# Shaping a minibinder against the thioesterase YigI

A phenylalanine sits almost at the tip of the N-terminal loop of YigI, a medium/long-chain acyl-CoA thioesterase from Sphingobacteriales bacterium UPWRP_1. A 69-residue minibinder gathers its helices around that ring and lays its first strand along a nearby target strand.

Target sequence: MFELDDPFVAEKVAKMMRQNHFMHFIGFEVTKVAPGVVEGQLVLQNHHRQQNGYAHGGIMTTLCDTVAGFAAFTLIAPELHVVTAEIKVVYYRPAIADVLFAHGRVDKPGAKLHFCESEVFGWVNNQKKVFAKATATMIVV

Starting binder: MVRRMYDLKAGVYVVVNDDDEEVIISPSEAKAFFAEFQRLVEAGEAEDTYEDFLAFLGRRLAGRPWRPR

Predicted starting complex, target first:
Amino acid sequence: MFELDDPFVAEKVAKMMRQNHFMHFIGFEVTKVAPGVVEGQLVLQNHHRQQNGYAHGGIMTTLCDTVAGFAAFTLIAPELHVVTAEIKVVYYRPAIADVLFAHGRVDKPGAKLHFCESEVFGWVNNQKKVFAKATATMIVV
Amino acid sequence: MVRRMYDLKAGVYVVVNDDDEEVIISPSEAKAFFAEFQRLVEAGEAEDTYEDFLAFLGRRLAGRPWRPR
């Protein structure tokens, strides 16, 4: 009989999130988890914005990287961790929203390499507007 | 097909379908559904896999009030 590992995944991510000082500093929170999938959100503040009032491209990169890394982390032993080997971010449109949502998933798991995708979006008139998408390679260490 | 996610803040499970609609279930409900699935596996009526569990869960929740995420 296989065992559900969702409770262990949720606790593992919650512990790592509590210890992530950078995520606390920028105000990003992970909200939902499953094996290989992470969702989170960021309430935009002025210190996240660039000179024209859009969310800074660096914020978009940070969110894409973070949810991809946490998604890969859900699939590995709790004593291991991941680091990013590469990430490519495409910025589809200026990020204008009250809240940024970030979703990350593992497309191809592996023993050492996890190939991930992530996106950052917001809701405008109940329509999803994608601001950025990324592909990333995570290395288990 | 459905996904089952854990909501870290609310402490509940969120089941999401292919139309991006959701149903919320409590940890006690989630445990009960898994126990029901285990009995189906023991009876030879389901395969002992996570994929079959998610398929079972989707069928058991089909009559619930699914809401847009």
């Amino acid at each position: 009989m296989f065992e559900l590992d969702d409770p262990f995944v949720a606790e593992k991510v919650a512990k790592m999130m509590r210890q992530n000082h950078f995520m606390h500093f920028i105000g990003f929170e992970v909200t939902k988890v499953a094996p290989g999938v992470v969702e989170g959100q960021l309430v935009l503040q002025n210190h996240h914005r660039q000179q024209n009032g859009y969310a800074h491209g660096g914020i978009m990169t940070t969110l894409c990287d973070t949810v991809a890394g946490f998604a890969a982390f859900t699939l590995i032993a709790p004593e291991l961790h991941v680091v990013t080997a590469e990430i490519k971010v495409v910025y589809y449109r200026p990020a204008i929203a009250d809240v940024l949502f970030a979703h990350g998933r593992v497309d191809k798991p592996g023993a050492k390499l996890h190939f991930c995708e992530s996106e950052v979006f917001g809701w405008v008139n109940n329509q999803k507007k994608v601001f950025a998408k990324a592909t990333a390679t995570m290395i288990v260490v | 097909m459905v996904r089952r996610m854990y909501d870290l803040k609310a402490g509940v499970y969120v089941v999401v379908n292919d139309d991006d609609e959701e149903v919320i279930i409590s940890p006690s409900e989630a445990k009960a559904f898994f126990a029901e699935f285990q009995r189906l596996v023991e009876a030879g009526e389901a395969e002992d896999t996570y994929e079959d569990f998610l398929a079972f869960l989707g069928r058991r929740l089909a009559g619930r009030p699914w809401r847009p995420r």

All structures here are computed, and every verdict on binding rests on a predicted score for the interface, not on measurement. Each design applies swaps to the incumbent, the best binder so far, and is compared with it. Swaps always name binder residues.

## The paired strands and their surroundings

The first design is M5L/Q38R. Binder M5, on the first strand, rests against target K32, V33, A34, V37 and E39, while Q38, on the first helix, touches target M1. The pair is far inferior by the score. No reliable pose emerges, so there are no contacts to explain why.

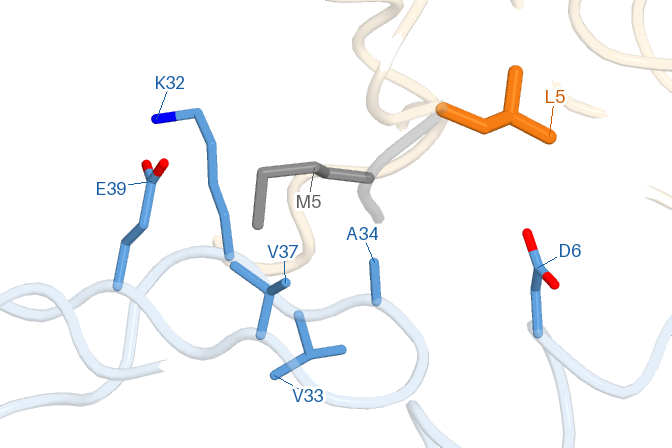
M5L, laid onto the earlier pose near target K32, V33 and V37, with the old side chain gray, the new one orange and target residues blue. The close-ups each come from a single predicted structure, whose polar contacts are dashed; some don't hold up in repeat predictions, and the text doesn't count them.

In R4Q/V14Q, the binder's R4 starts with a salt bridge to target D6, and its second-strand V14 lies against target K32. This design also scores far below the incumbent and cannot be placed with confidence. Glutamine removes a charge at one position and adds polarity at the other, but the two effects cannot be separated.

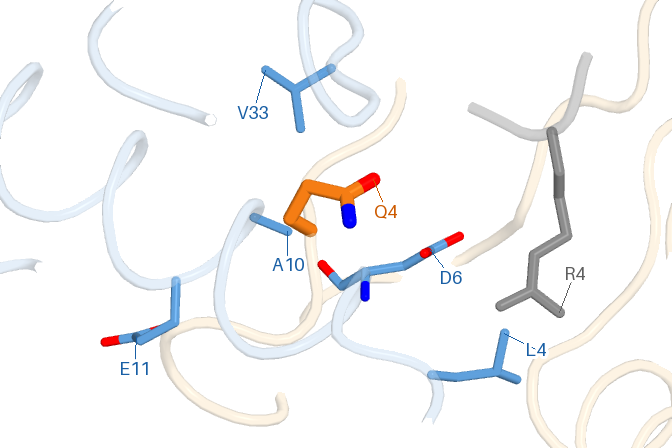
R4Q, superimposed on the earlier pose near target L4 and D6.

Y6R/E42M replaces a strand tyrosine that touches target A10 and shares a backbone hydrogen bond with target V33, along with a helix glutamate that grazes target M1. The result is markedly inferior, with no dependable pose. Arginine could keep the backbone bond, but may be a poor substitute for a ring lying against alanine.

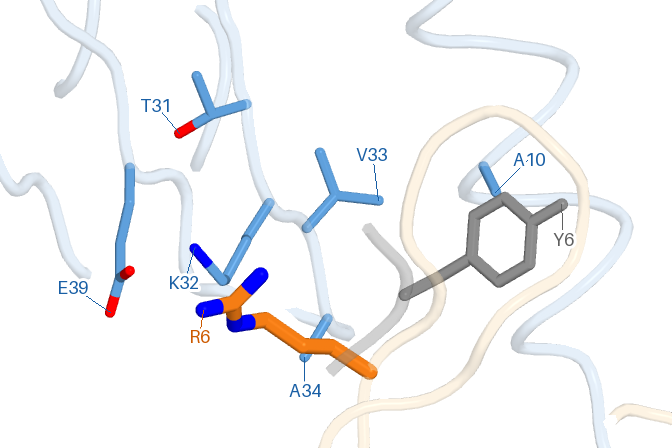
Y6R, overlaid on the earlier pose beside target A10 and V33.

M5L/P27V again changes the methionine spanning target K32 to E39, now with a first-helix proline that has no steady target contact. Superior by the score, it becomes the incumbent. Binder L5 touches only target K32 and V37. Since M5L also belonged to an inferior design, context evidently matters. Valine may help the helix by restoring a backbone NH, though neither swap is tested alone.

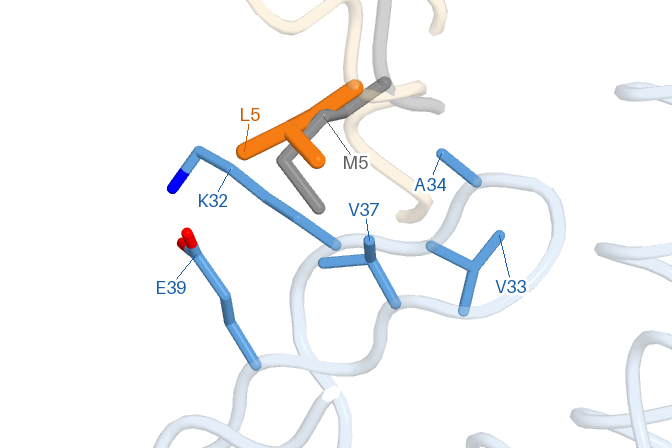
M5L beside target K32, V33, A34 and V37.

L5M/L8K/F37Y restores that methionine and alters two other contacts. Binder L8, in a loop, nestles among target A10, V30, T31 and V33, with a backbone hydrogen bond to T31, and binder F37 meets target F2. By the score this is much inferior, and its pose is uncertain. Putting lysine's charge into a largely nonpolar patch is one plausible cause.

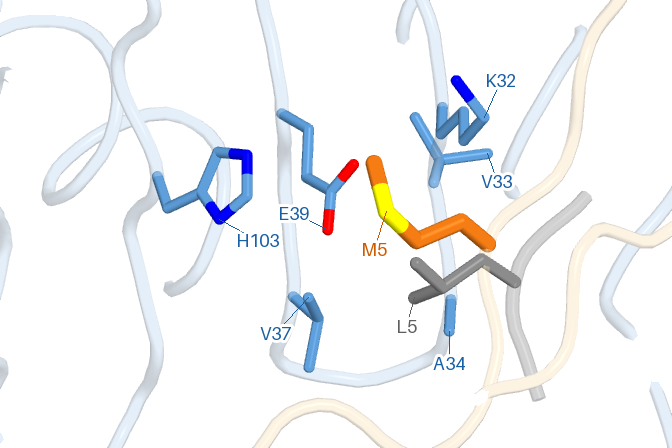
L5M, laid onto the earlier pose near target K32 and V37.

## Around the target's N-terminal loop

R4L/F34L/Q38R changes the arginine that touches target L4 and pairs with target D6, a helix phenylalanine against target F2 and L4, and the glutamine beside target M1. The design proves superior and takes over as incumbent.

Binder L4 only brushes the target, so the old salt bridge is dispensable here, and binder L34 keeps both hydrophobic partners. Binder R38 still touches target M1, and adds a hydrogen bond to the F2 backbone and a salt bridge with E3. Elsewhere, binder Y6 gains target D6 and P7, and binder L8 gains target K32. Arginine's long reach and multiple donors probably suit this loop, although Q38R did not succeed alongside M5L in the first design.

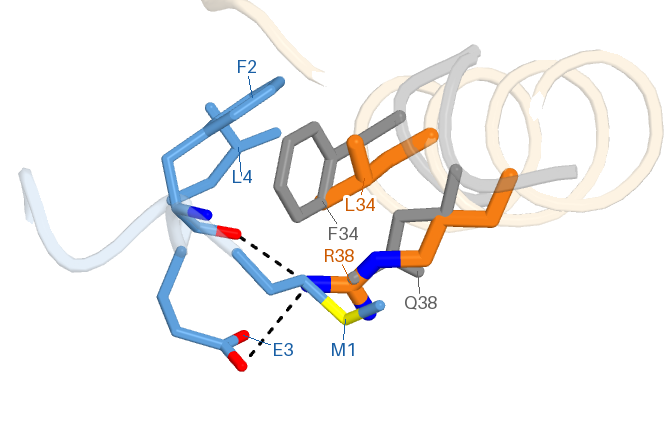
F34L and Q38R beside target M1, F2, E3 and L4.

L5R/F37Y alters a leucine now touching only target K32 and the ring against target F2. The score puts it far beneath the incumbent, and no trustworthy pose is found. Arginine may be repelled by the target lysine, but F37Y has now appeared in two poor designs and could also be responsible.

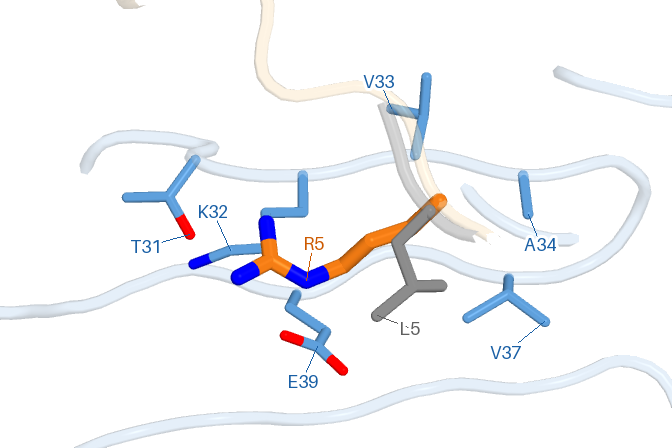
L5R, superimposed on the earlier pose near target K32 and E39.

R38K/D48H/F53L changes the arginine holding target M1, F2 and E3, a loop aspartate beside target M1, and a second-helix ring against target F2 and L4. It is inferior by a wide margin. Binder L53 keeps both partners and H48 touches target M1 and F2, but K38 merely grazes target E3. The recent gains at binder Y6 and L8 also vanish. Positive charge alone seems unable to reproduce arginine's hold.

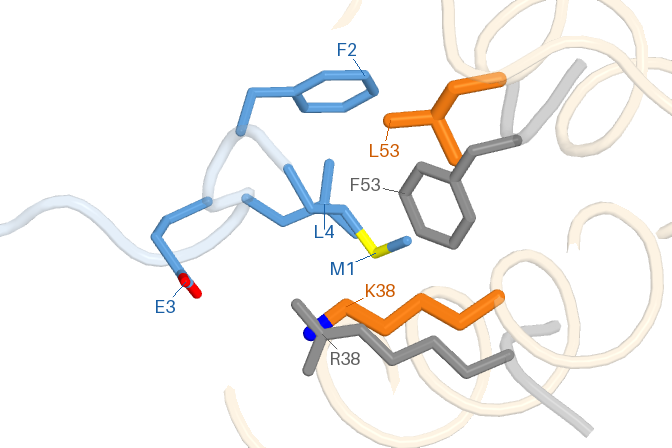
R38K and F53L near target M1, F2, E3 and L4.

L4M/F37M/R38L replaces the lightly engaged strand leucine, the ring on target F2 and the same arginine. The incumbent stays, as this design is inferior by the score. Binder M4 remains peripheral, M37 has no steady contact, and L38 keeps only target M1. A hydrogen bond from binder Y13 to target D6 is also lost. Giving up both aromatic packing and polar bonds probably loosens the modelled grip on the loop.

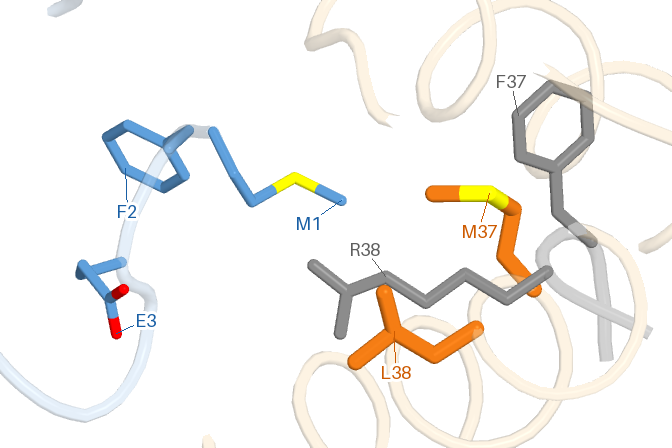
R38L and F37M beside target M1, F2 and E3.

Y6L/F53I exchanges two binder rings: Y6, against target D6, P7 and A10, and F53, against target F2 and L4. The outcome is strongly inferior, without a credible pose. Branched aliphatic side chains stay hydrophobic but may not cover the same surface as flat rings.

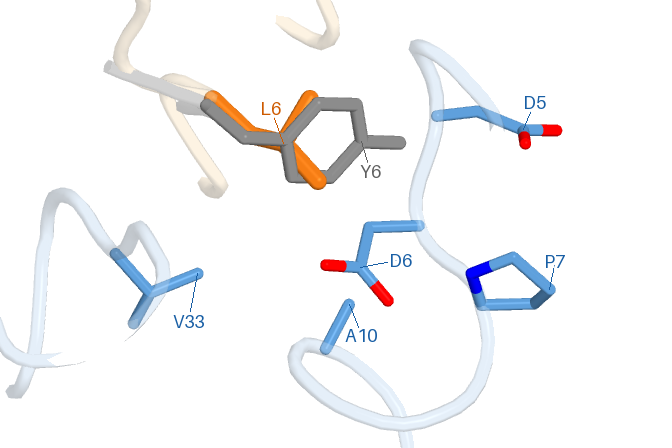
Y6L near target D6, P7 and A10.

## The rim of the interface

R3L/G11K/D19R changes positions on the binder's first strand, second strand and a loop, none in steady contact with the target. The score rates it superior, making it the incumbent. Binder L3 now meets target V37, while K11 and R19 make no lasting contact. The added hydrophobic pairing is a likely benefit, though the increased positive charge could contribute.

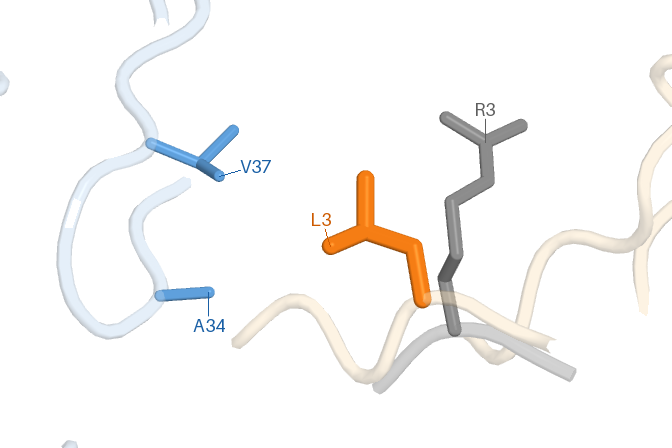
R3L beside target A34 and V37.

K31R/A43R alters two first-helix residues: K31 grazes target L4, and A43 has no steady partner. This design is superior too, and is carried forward. Binder R31 lightly touches target L4 and P7, and R43 gains no partner. These contacts hardly explain the improvement.

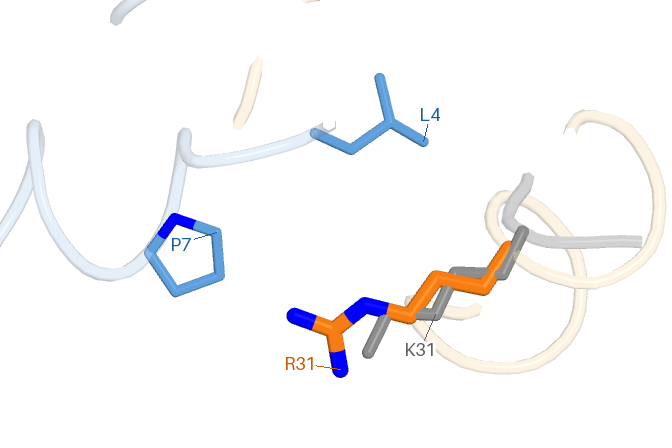
K31R near target L4 and P7.

Y13K/R69H replaces a second-strand tyrosine that touches and hydrogen-bonds to target D6, and the terminal arginine, which pairs with target E39 close to the like-charged target K32. It comes out greatly inferior, with its placement unresolved. Lysine lacks the ring, and histidine is shorter than arginine and mostly neutral, so either contact may have suffered.

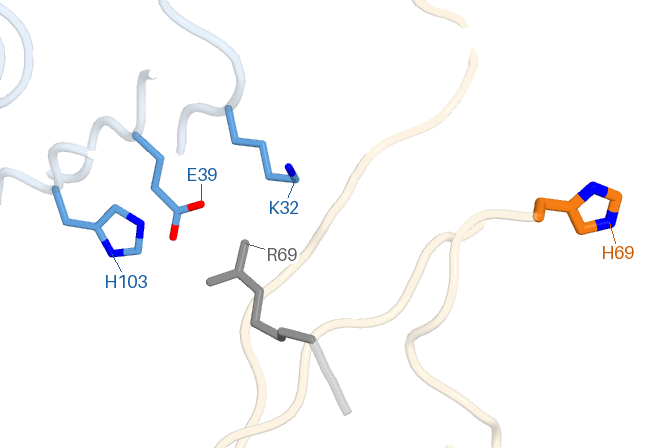
R69H, overlaid on the earlier pose near target K32, E39 and H103.

## Across the strand and helix contacts

D7T/Y13V changes the first-strand aspartate salt-bridged to target K32 and that same tyrosine on target D6. By the score, the design is far inferior, and no convincing pose forms. Threonine cannot supply the charge, nor valine the side-chain hydrogen bond, so both losses may matter.

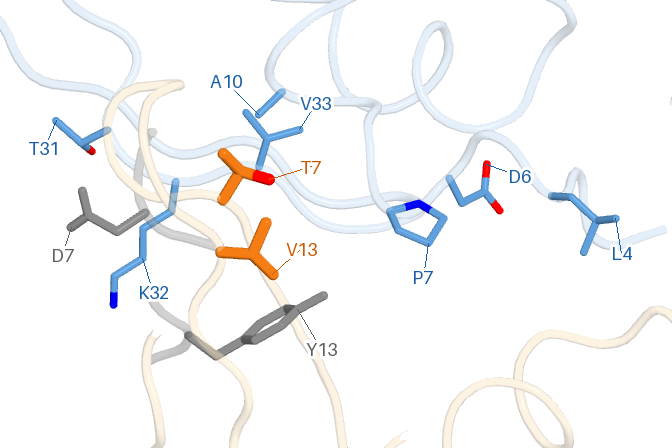
D7T and Y13V near target D6 and K32.

L8F/L34Y/R38Q alters the leucine lodged between target A10 and V30 to V33, the leucine on target F2 and L4, and the arginine holding the target's N-terminus. It ranks as inferior, and the pose shifts. Binder F8 reaches additional target residues V13, A14 and M17, but Y34 moves to target P7 and F8, and Q38 loses steady contact. Binder L3 and Y6 also lose partners. The larger rings may displace the binder, so that new contacts come at the expense of established ones.

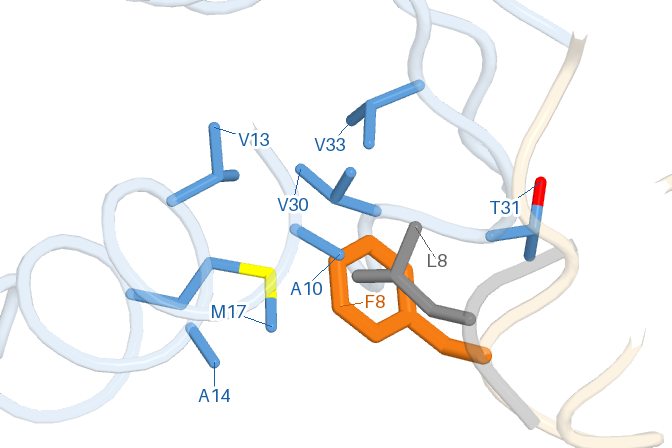
L8F among target A10, V13, A14, M17, V30 and V33.

R38P/F53L/R69E changes the arginine on target M1 to E3, the ring on target F2 and L4, and the arginine paired with target E39. The score finds it decidedly inferior. Binder E69 pairs with target K32 and reaches F101 and H103, but sits near the like-charged E39, while binder D7 loses its own bridge to K32. Binder P38 has no steady contact, and L53 keeps only target F2. The charge reversal seems to trade one salt bridge for another, while proline removes the loop bonds and may distort the helix.

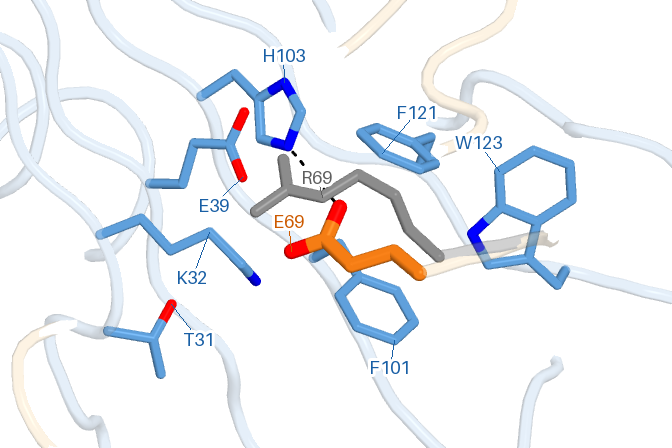
R69E near target K32, E39, F101 and H103, with the old binder laid onto the new pose.

## What the site favors

The best design is the incumbent established by K31R/A43R. It carries R3L/R4L/M5L/G11K/D19R/P27V/K31R/F34L/Q38R/A43R, is far superior to the start by the score, and has a confidently predicted interface.

Final binder: MVLLLYDLKAKVYVVVNDRDEEVIISVSEARAFLAEFRRLVERGEAEDTYEDFLAFLGRRLAGRPWRPR

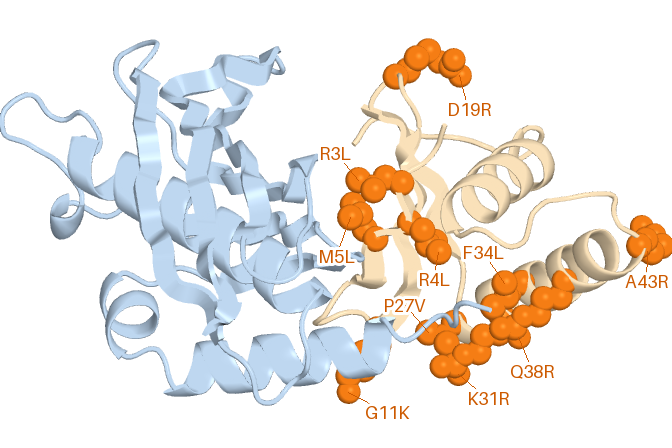
The final complex, with the target pale blue, the binder pale orange and side chains that differ from the start shown as orange spheres.

Because every design combines swaps, individual preferences remain inferences. At the target's N-terminal loop, the predictions favor a hydrophobic cradle for F2 and L4, built from binder L34 and the aromatic F37, Y50 and F53. Beside it, they favor binder R38, which engages both the target backbone and E3.

Along the target strand, they favor backbone pairing through binder Y6 and L8, with the tyrosine against target P7 and A10 and the leucine in the neighboring nonpolar patch. Binder L3 and L5 cover target V37 and K32. The target's charges are met by binder D7 at K32, R69 at E39 and the hydrogen-bonding Y13 at D6.

The predictions discourage positive charges at binder positions 5, 6 and 8, replacing the rings at 6, 13, 37 and 53, and giving up R38 or R69. Extra contacts appear to be of little value when they pull the binder away from the target's N-terminal loop.